# Substitutions in an antibody Fv against a glutamyl-tRNA reductase dimerisation domain-containing protein

The target is a protein from the TACK group of archaea, annotated as containing a tetrapyrrole biosynthesis glutamyl-tRNA reductase dimerisation domain.

Target sequence: MLIIQCISVQQTLLKEIEESRTWIDREKEETTYKRDLQKRIELINWVLENMKNPDIQPCPLIESKMNEIIDKINQTDSILKADKLHSELRILDWILYQVCINEK

Starting Fv: VH: EVKLVESGGGLVKPGGSLKLSCAASGFTLKFWAMSWVRQTPEKRLEWVVSINTDGSAKYLDSVKGRFTVSRDNARNILYLQMTSLRSEDTAMYFCARLVIFGKGGYIAMEVWGAGTSVTVSS VL: DVLMTQTPLSLPVSLGDQASISCRSSQTLLDSNGNNFLDWFLQKPGQSPKLLIYKASTLYSGVPDRFSGSGSGTDFTLKISRVEAEDLGVYYCFQSLSDQLTFGGGTKLEIK

A model of the two together, with the target as the first chain:
Amino acid sequence: MLIIQCISVQQTLLKEIEESRTWIDREKEETTYKRDLQKRIELINWVLENMKNPDIQPCPLIESKMNEIIDKINQTDSILKADKLHSELRILDWILYQVCINEK
Amino acid sequence: EVKLVESGGGLVKPGGSLKLSCAASGFTLKFWAMSWVRQTPEKRLEWVVSINTDGSAKYLDSVKGRFTVSRDNARNILYLQMTSLRSEDTAMYFCARLVIFGKGGYIAMEVWGAGTSVTVSS
Amino acid sequence: DVLMTQTPLSLPVSLGDQASISCRSSQTLLDSNGNNFLDWFLQKPGQSPKLLIYKASTLYSGVPDRFSGSGSGTDFTLKISRVEAEDLGVYYCFQSLSDQLTFGGGTKLEIK
């Protein structure tokens, strides 16, 4: 008889970190893709760390960060900086979807 | 998976009205600028309208005053209200998610839906 | 309004050939910060357009490096170093510098 385990939101985020680390460990060169994966791990860990505090509501926290990034995008003259900020925005929206929106 | 699905197209007489919908899934619409783009039967692409995250919008001159873009962030749906339709509005209508690259307002249309067909004919 | 003129209208190729597509604008697309507001899209048969290149020469994520963009101001070129079957379709250039955003008329890349 097989034991079926439910995957929580936290386990989904931890799985994404592990997959990203595996990819980073195999990539020998510093590439834009490797840097994007490192940023993905950083932002997921930031969310997970804040979720340890029961006084923090994770969805408003993530949305507030996304609004800060949008403000930075709108204020910068640097397209390279804007590209990096858009990568962060895509990562945070994915996290928001996993934590706050994914269900109907 | 990031996805856009348009609907609400159809056959309408000149002077008529239609409201198009663009359902977004896999991302949160309120954080992204969006556009409507149409493709005529001659396969010419025409930008129609862009709407920014603050709700401000810019329209193609030929549709200004007849078309209104709006969004329902709670339902994650973008709309295009079309009125006073003309035969030259006949096209496949796409919605697209934009990336705005900096203060200068550079945009790229990075994610597109499959489109919905609008025919304006007597 | 900014007129975008693409040449050729049709470009027949054999698989593995190099391909070159031109786009000319009636006004400069270079802004005061040195950015060219010129993008390239590919529309495969039965599909919506997909972004290939933005800012004239920057490859969009996931686009193979056999694609390249060059040019500045009013004259821009898209090149494909080795055409593959998945590259067939219609290529459009696009400018977003003016308040009225405009596409080129398209170039059809097809097997001869």

The site is largely helical, running from Glu63 to Ile101 with a loop at Thr76 to Ser78. Binder residues carry H: (heavy) or L: (light), target residues have no prefix, and numbering is sequential along each chain. All structures are model-generated, and all binding effects are predicted from them rather than measured.

## H:T28A

In CDR-H1, H:Thr28 hydrogen-bonds to Asp93 through side chain and backbone, and rests against Leu96 and Ile101. Under H:T28A, predicted affinity drops sharply. Only the backbone bond survives, suggesting that threonine's hydroxyl and methyl groups do useful work.

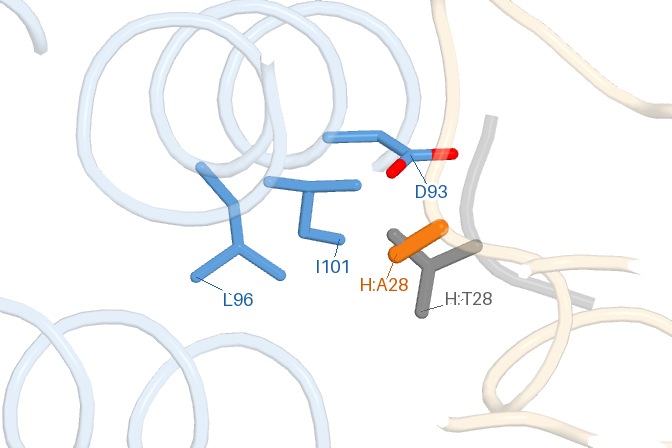
H:T28A beside Asp93, Leu96 and Ile101, with the old side chain gray, the new one orange and target residues blue. The close-ups each come from a single predicted structure, whose polar contacts are dashed; the text follows the consensus of the predictions, so the two can differ.

## H:F31K and H:T53V

H:Phe31 in CDR-H1 lies against Glu63, Met66, Ile70 and Leu96, while H:Thr53 in CDR-H2 has no consistent contact. The pair is flagged for a large predicted affinity loss. The complex cannot be placed reliably. Lysine may suit this mostly hydrophobic patch poorly, but the substitutions cannot be separated.

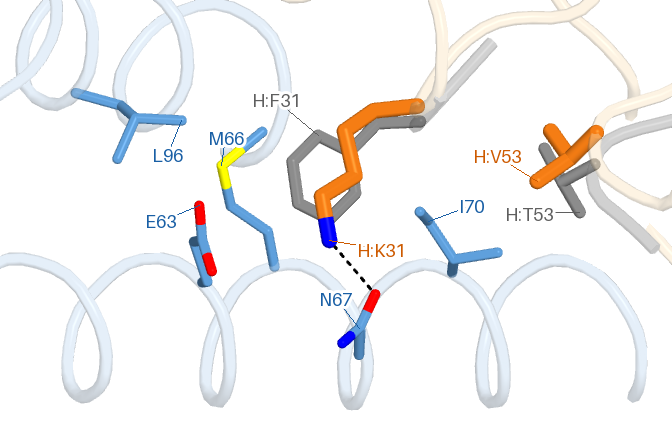
H:F31K and H:T53V, with Glu63, Met66, Ile70 and Leu96.

## H:F101L and H:E110Y

In CDR-H3, H:Phe101 contacts Ile79, Ala82, Asp83 and His86, and H:Glu110 forms a salt bridge with Arg90. There is reason to expect much weaker binding from these substitutions. Leucine keeps all but the Asp83 contact, while tyrosine only grazes Asp83 and Arg90. The lost salt bridge is a plausible cause, though not isolated.

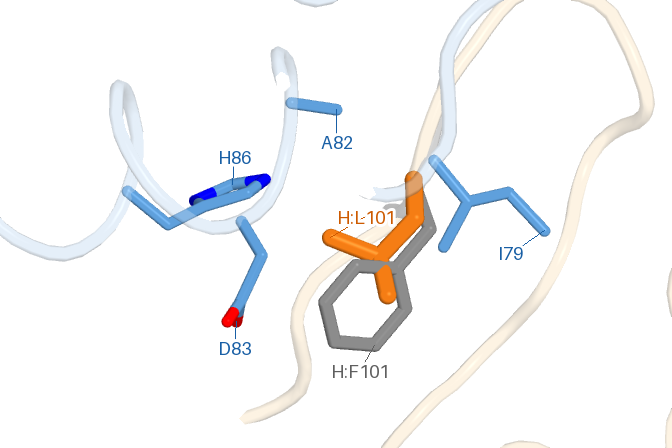
H:F101L with Ile79, Ala82, Asp83 and His86.

## H:V99L

H:Val99 in CDR-H3 sits against His86. The computed call on H:V99L is favorable, and this variant becomes the running best. Leucine still meets His86, and L:Asn33 gains a hydrogen bond to Asp77. H:Phe101 releases Asp83, and H:Lys103 loses its backbone bond to Thr76. The longer hydrophobic side chain may seat the loop better.

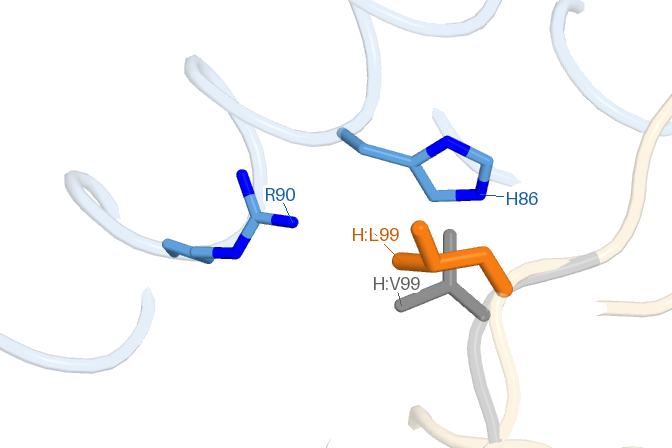
H:V99L with His86 and Arg90.

## H:I100R

H:Ile100 in CDR-H3 hydrogen-bonds to His86 through its backbone. Put simply, H:I100R is predicted to make the binder stick less tightly. Arginine gains a salt bridge with Asp83, but the backbone bond disappears, as do the H:Leu99 contact with His86 and the H:Gly102 backbone bond to Ile73. The new charge pair apparently cannot repay the rearrangement.

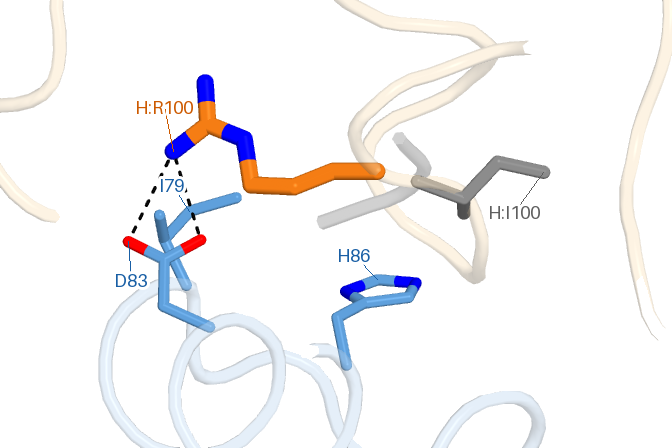
H:I100R with Ile79, Asp83 and His86, the old binder laid onto the new pose.

## H:T28D

H:Thr28 still bonds to Asp93 and touches Leu96. Under H:T28D, modelled affinity falls steeply. Aspartate reaches Lys104 for a salt bridge but loses threonine's contacts and puts negative charge beside Asp93. As with alanine, the missing hydroxyl bond probably matters, here compounded by repulsion.

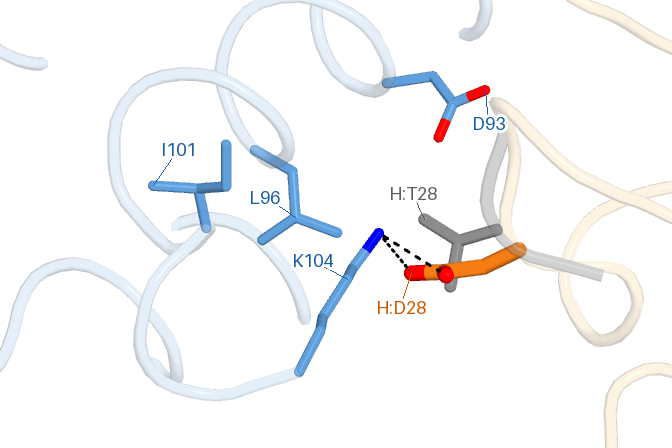
H:T28D with Asp93, Leu96, Ile101 and Lys104.

## H:L99N

H:Leu99 leans on His86. H:L99N is flagged for a predicted affinity loss. Asparagine still touches His86, but the L:Asn33 bond to Asp77 goes, and contacts shift partly back toward the starting arrangement. The two side chains are similar in size, so leucine's hydrophobicity likely counts.

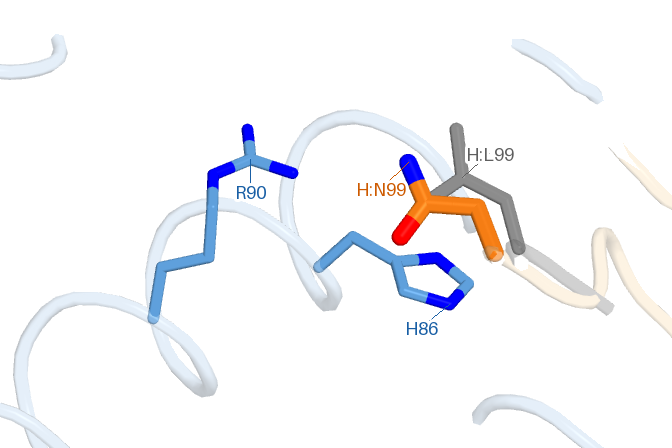
H:L99N with His86 and Arg90.

## H:I100V and H:F101D

H:Ile100 makes its backbone bond to His86, and H:Phe101 covers Ile79, Ala82 and His86. There is reason to expect stronger binding from this pair, which becomes the running best. Both new residues touch the target only lightly, but H:Gly102 gains a backbone bond to Thr76, H:Trp32 reaches His86 and L:Asn35 meets Ile79. Smaller side chains may let the loop settle closer, though neither earns individual credit.

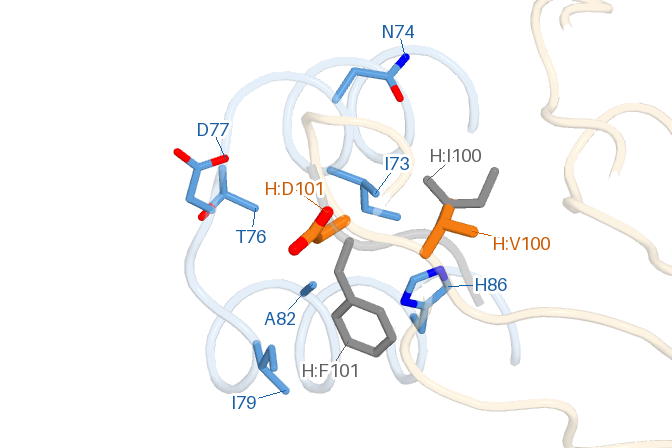
H:I100V and H:F101D with Ile73, Thr76, Asp77, Ile79, Ala82 and His86.

## H:F31R and H:R97Y

H:Phe31 contacts Glu63, Met66 and Ile70, while H:Arg97 in CDR-H3 sits near the like-charged Arg90. The computed call on the pair is strongly unfavorable. No dependable pose emerges. Any relief of repulsion may be outweighed by placing a charged side chain on the hydrophobic patch, though the tyrosine could also contribute.

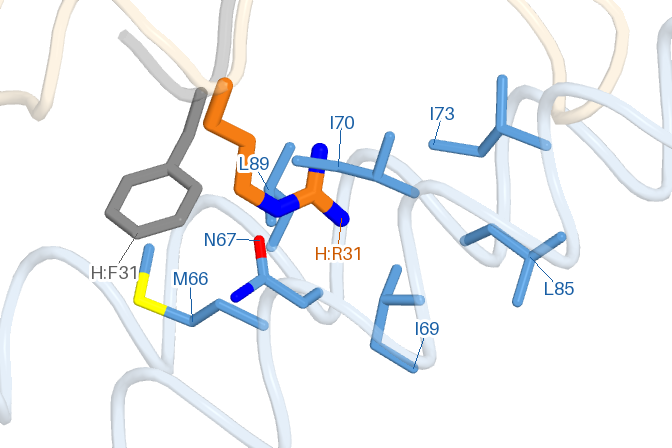
H:F31R with Met66, Ile70 and Leu89, the variant laid onto the earlier design's pose.

## H:D101N and L:F37Y

H:Asp101 brushes Ile73, Thr76, Asp77 and Ala82, and L:Phe37 in CDR-L1 has no regular contact. Put simply, the pair is predicted to make the binder stick more tightly, and it becomes the running best. Asparagine also skims Ser78 and Ile79, tyrosine just reaches Ile79, and H:Ile107 now presses against Ile79. Removing negative charge near Asp77 may help, as may the fuller cover of Ile79.

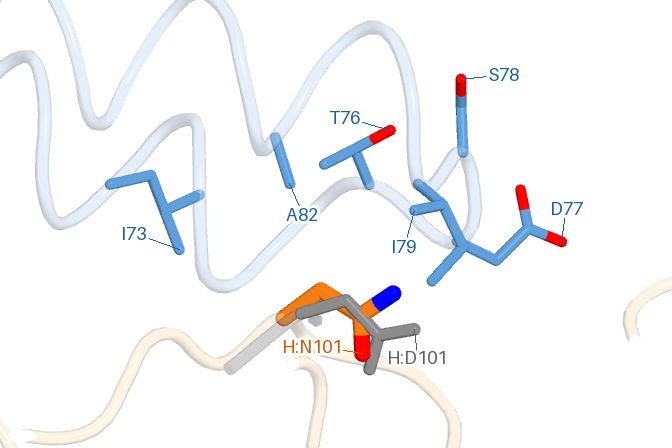
H:D101N with Ile73, Thr76, Asp77, Ser78, Ile79 and Ala82.

## H:F31I and H:R97E

H:Phe31 occupies its patch by Met66 and Ile70, and H:Arg97 remains near Arg90. Under these substitutions, predicted affinity goes far down. Glutamate forms a salt bridge with Arg90, but isoleucine shifts to Leu89 and Asp93. H:Lys30 loses its salt bridge with Glu63, and H:Glu110 ends up near the like-charged Asp83. Displacement of CDR-H1 plausibly outweighs the new pairing.

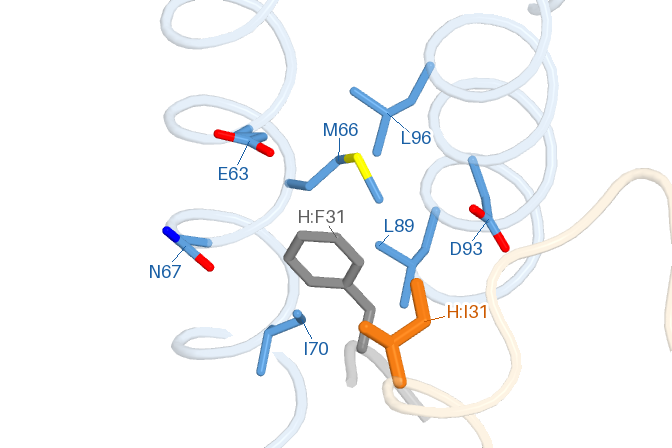
H:F31I with Glu63, Met66, Ile70, Leu89 and Asp93.

## H:F31L and H:G102L

H:Phe31 rests on Glu63, Met66 and Ile70, and H:Gly102 in CDR-H3 makes backbone bonds with Ile73 and Thr76. The flag here is a large predicted affinity loss. The binding pose becomes uncertain. Leucine may fail to replace the flat ring, crowd the close backbone approach that glycine allows, or both.

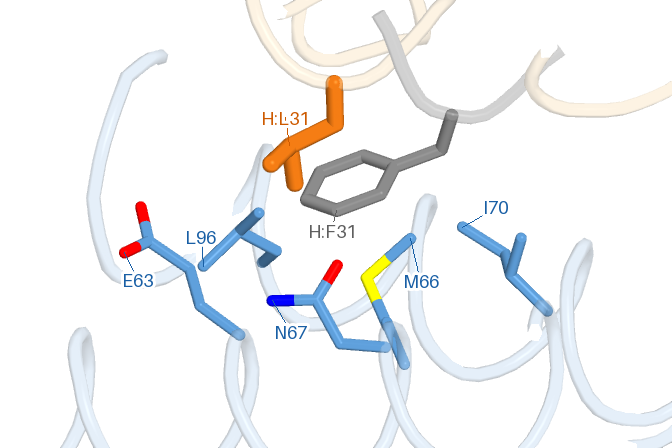
H:F31L with Glu63, Met66, Ile70 and Leu96.

## L:N33Q

L:Asn33 in CDR-L1 hydrogen-bonds to Asp77. L:N33Q is expected to leave binding about as strong as before, and the running best stands. The longer amide makes only glancing contact with Asp77, suggesting that this bond contributes little by itself.

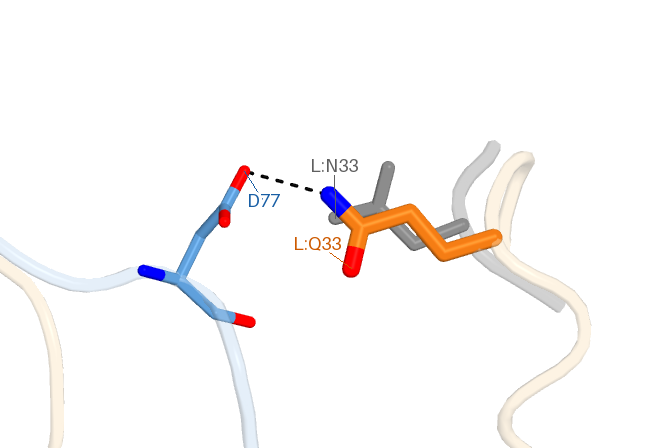
L:N33Q with Asp77.

## H:F31Y and H:L99R

H:Phe31 meets Glu63, Met66 and Ile70, and H:Leu99 meets His86. The computed call on this pair is unfavorable. Tyrosine keeps Met66 and Ile70 and hydrogen-bonds to Glu63, while arginine keeps His86 and pairs with Asp83. However, the H:Lys30 salt bridge and the H:Thr28 contact with Leu96 disappear. The hydroxyl may compete for Glu63, or leucine's hydrophobicity may again be missed.

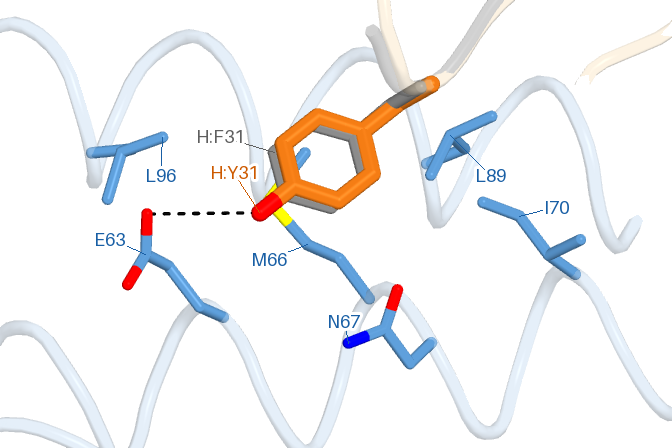
H:F31Y with Glu63, Met66, Ile70 and Leu96.

## H:W32V and H:N101W

H:Trp32 in CDR-H1 spans His86, Leu89 and Arg90 and hydrogen-bonds to Asp93, while H:Asn101 lightly touches the target's loop. Put simply, this variant is predicted to stick far less tightly. Valine makes no lasting contact. The new tryptophan reaches Ile73, Asn74 and His86, but H:Gly102 loses its backbone bonds. Both the vacated space and the added bulk probably cost binding.

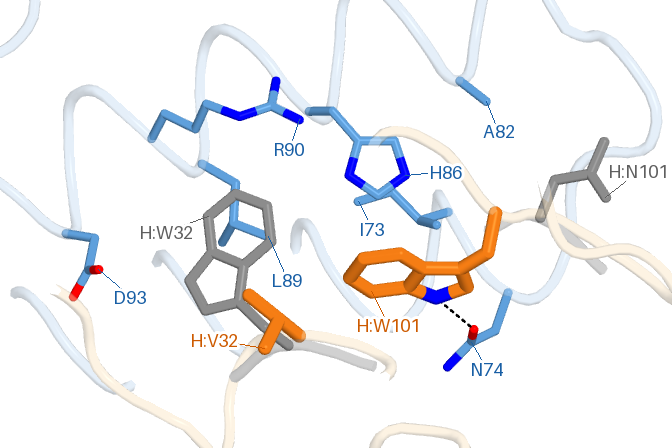
H:W32V and H:N101W with Ile73, Asn74, His86, Leu89, Arg90 and Asp93.

## L:Q100P

L:Gln100 in CDR-L3 does not consistently touch the target. Under L:Q100P, predicted affinity holds about steady, and the running best is kept. Proline also stays clear of the target, which likely explains the indifference.

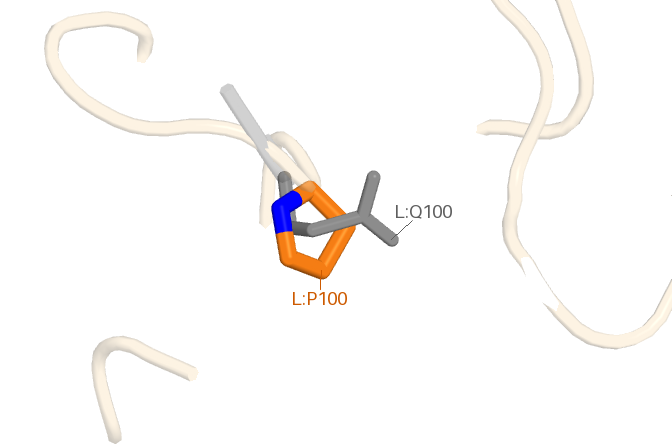
L:Q100P, with no target residue close enough to draw.

## The final design

The overall best carries H:V99L, H:I100V, H:F101N (by way of aspartate) and L:F37Y. It is predicted to bind far better than the start, with a confidently modelled interface.

Final Fv: VH: EVKLVESGGGLVKPGGSLKLSCAASGFTLKFWAMSWVRQTPEKRLEWVVSINTDGSAKYLDSVKGRFTVSRDNARNILYLQMTSLRSEDTAMYFCARLLVNGKGGYIAMEVWGAGTSVTVSS VL: DVLMTQTPLSLPVSLGDQASISCRSSQTLLDSNGNNYLDWFLQKPGQSPKLLIYKASTLYSGVPDRFSGSGSGTDFTLKISRVEAEDLGVYYCFQSLSDQLTFGGGTKLEIK

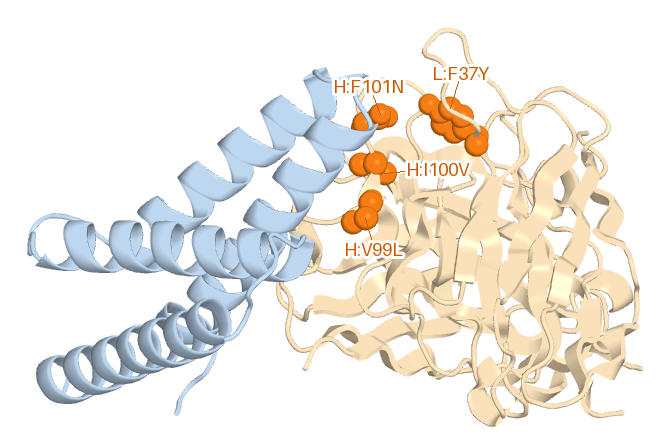
The whole final complex, with the target pale blue, the binder pale orange and side chains that differ from the start as orange spheres.

## What the predictions favor

In CDR-H1, the predictions favor a small hydroxyl side chain at H:Thr28 for Asp93, and aromatic rings at H:Phe31 for Met66 and Ile70 and at H:Trp32 for His86, Leu89 and Arg90. The rings were only replaced alongside other substitutions, so that evidence is less direct. The best design also keeps H:Lys30 paired with Glu63 and H:Glu110 with Arg90.

In CDR-H3, they favor hydrophobic H:Leu99 against His86, followed by compact H:Val100, neutral polar H:Asn101 and H:Gly102, whose backbone bonds to Ile73 and Thr76. H:Ile107 and the light chain gather around Ile79, while L:Asn33 and L:Gln100 each tolerate the replacement tried.

The predictions argue against negative charge beside Asp93, charged or aliphatic replacements for H:Phe31, and added bulk from H:Val100 to H:Gly102. They also discourage gaining a salt bridge at the expense of existing contacts, since every variant that does so is predicted to bind more weakly.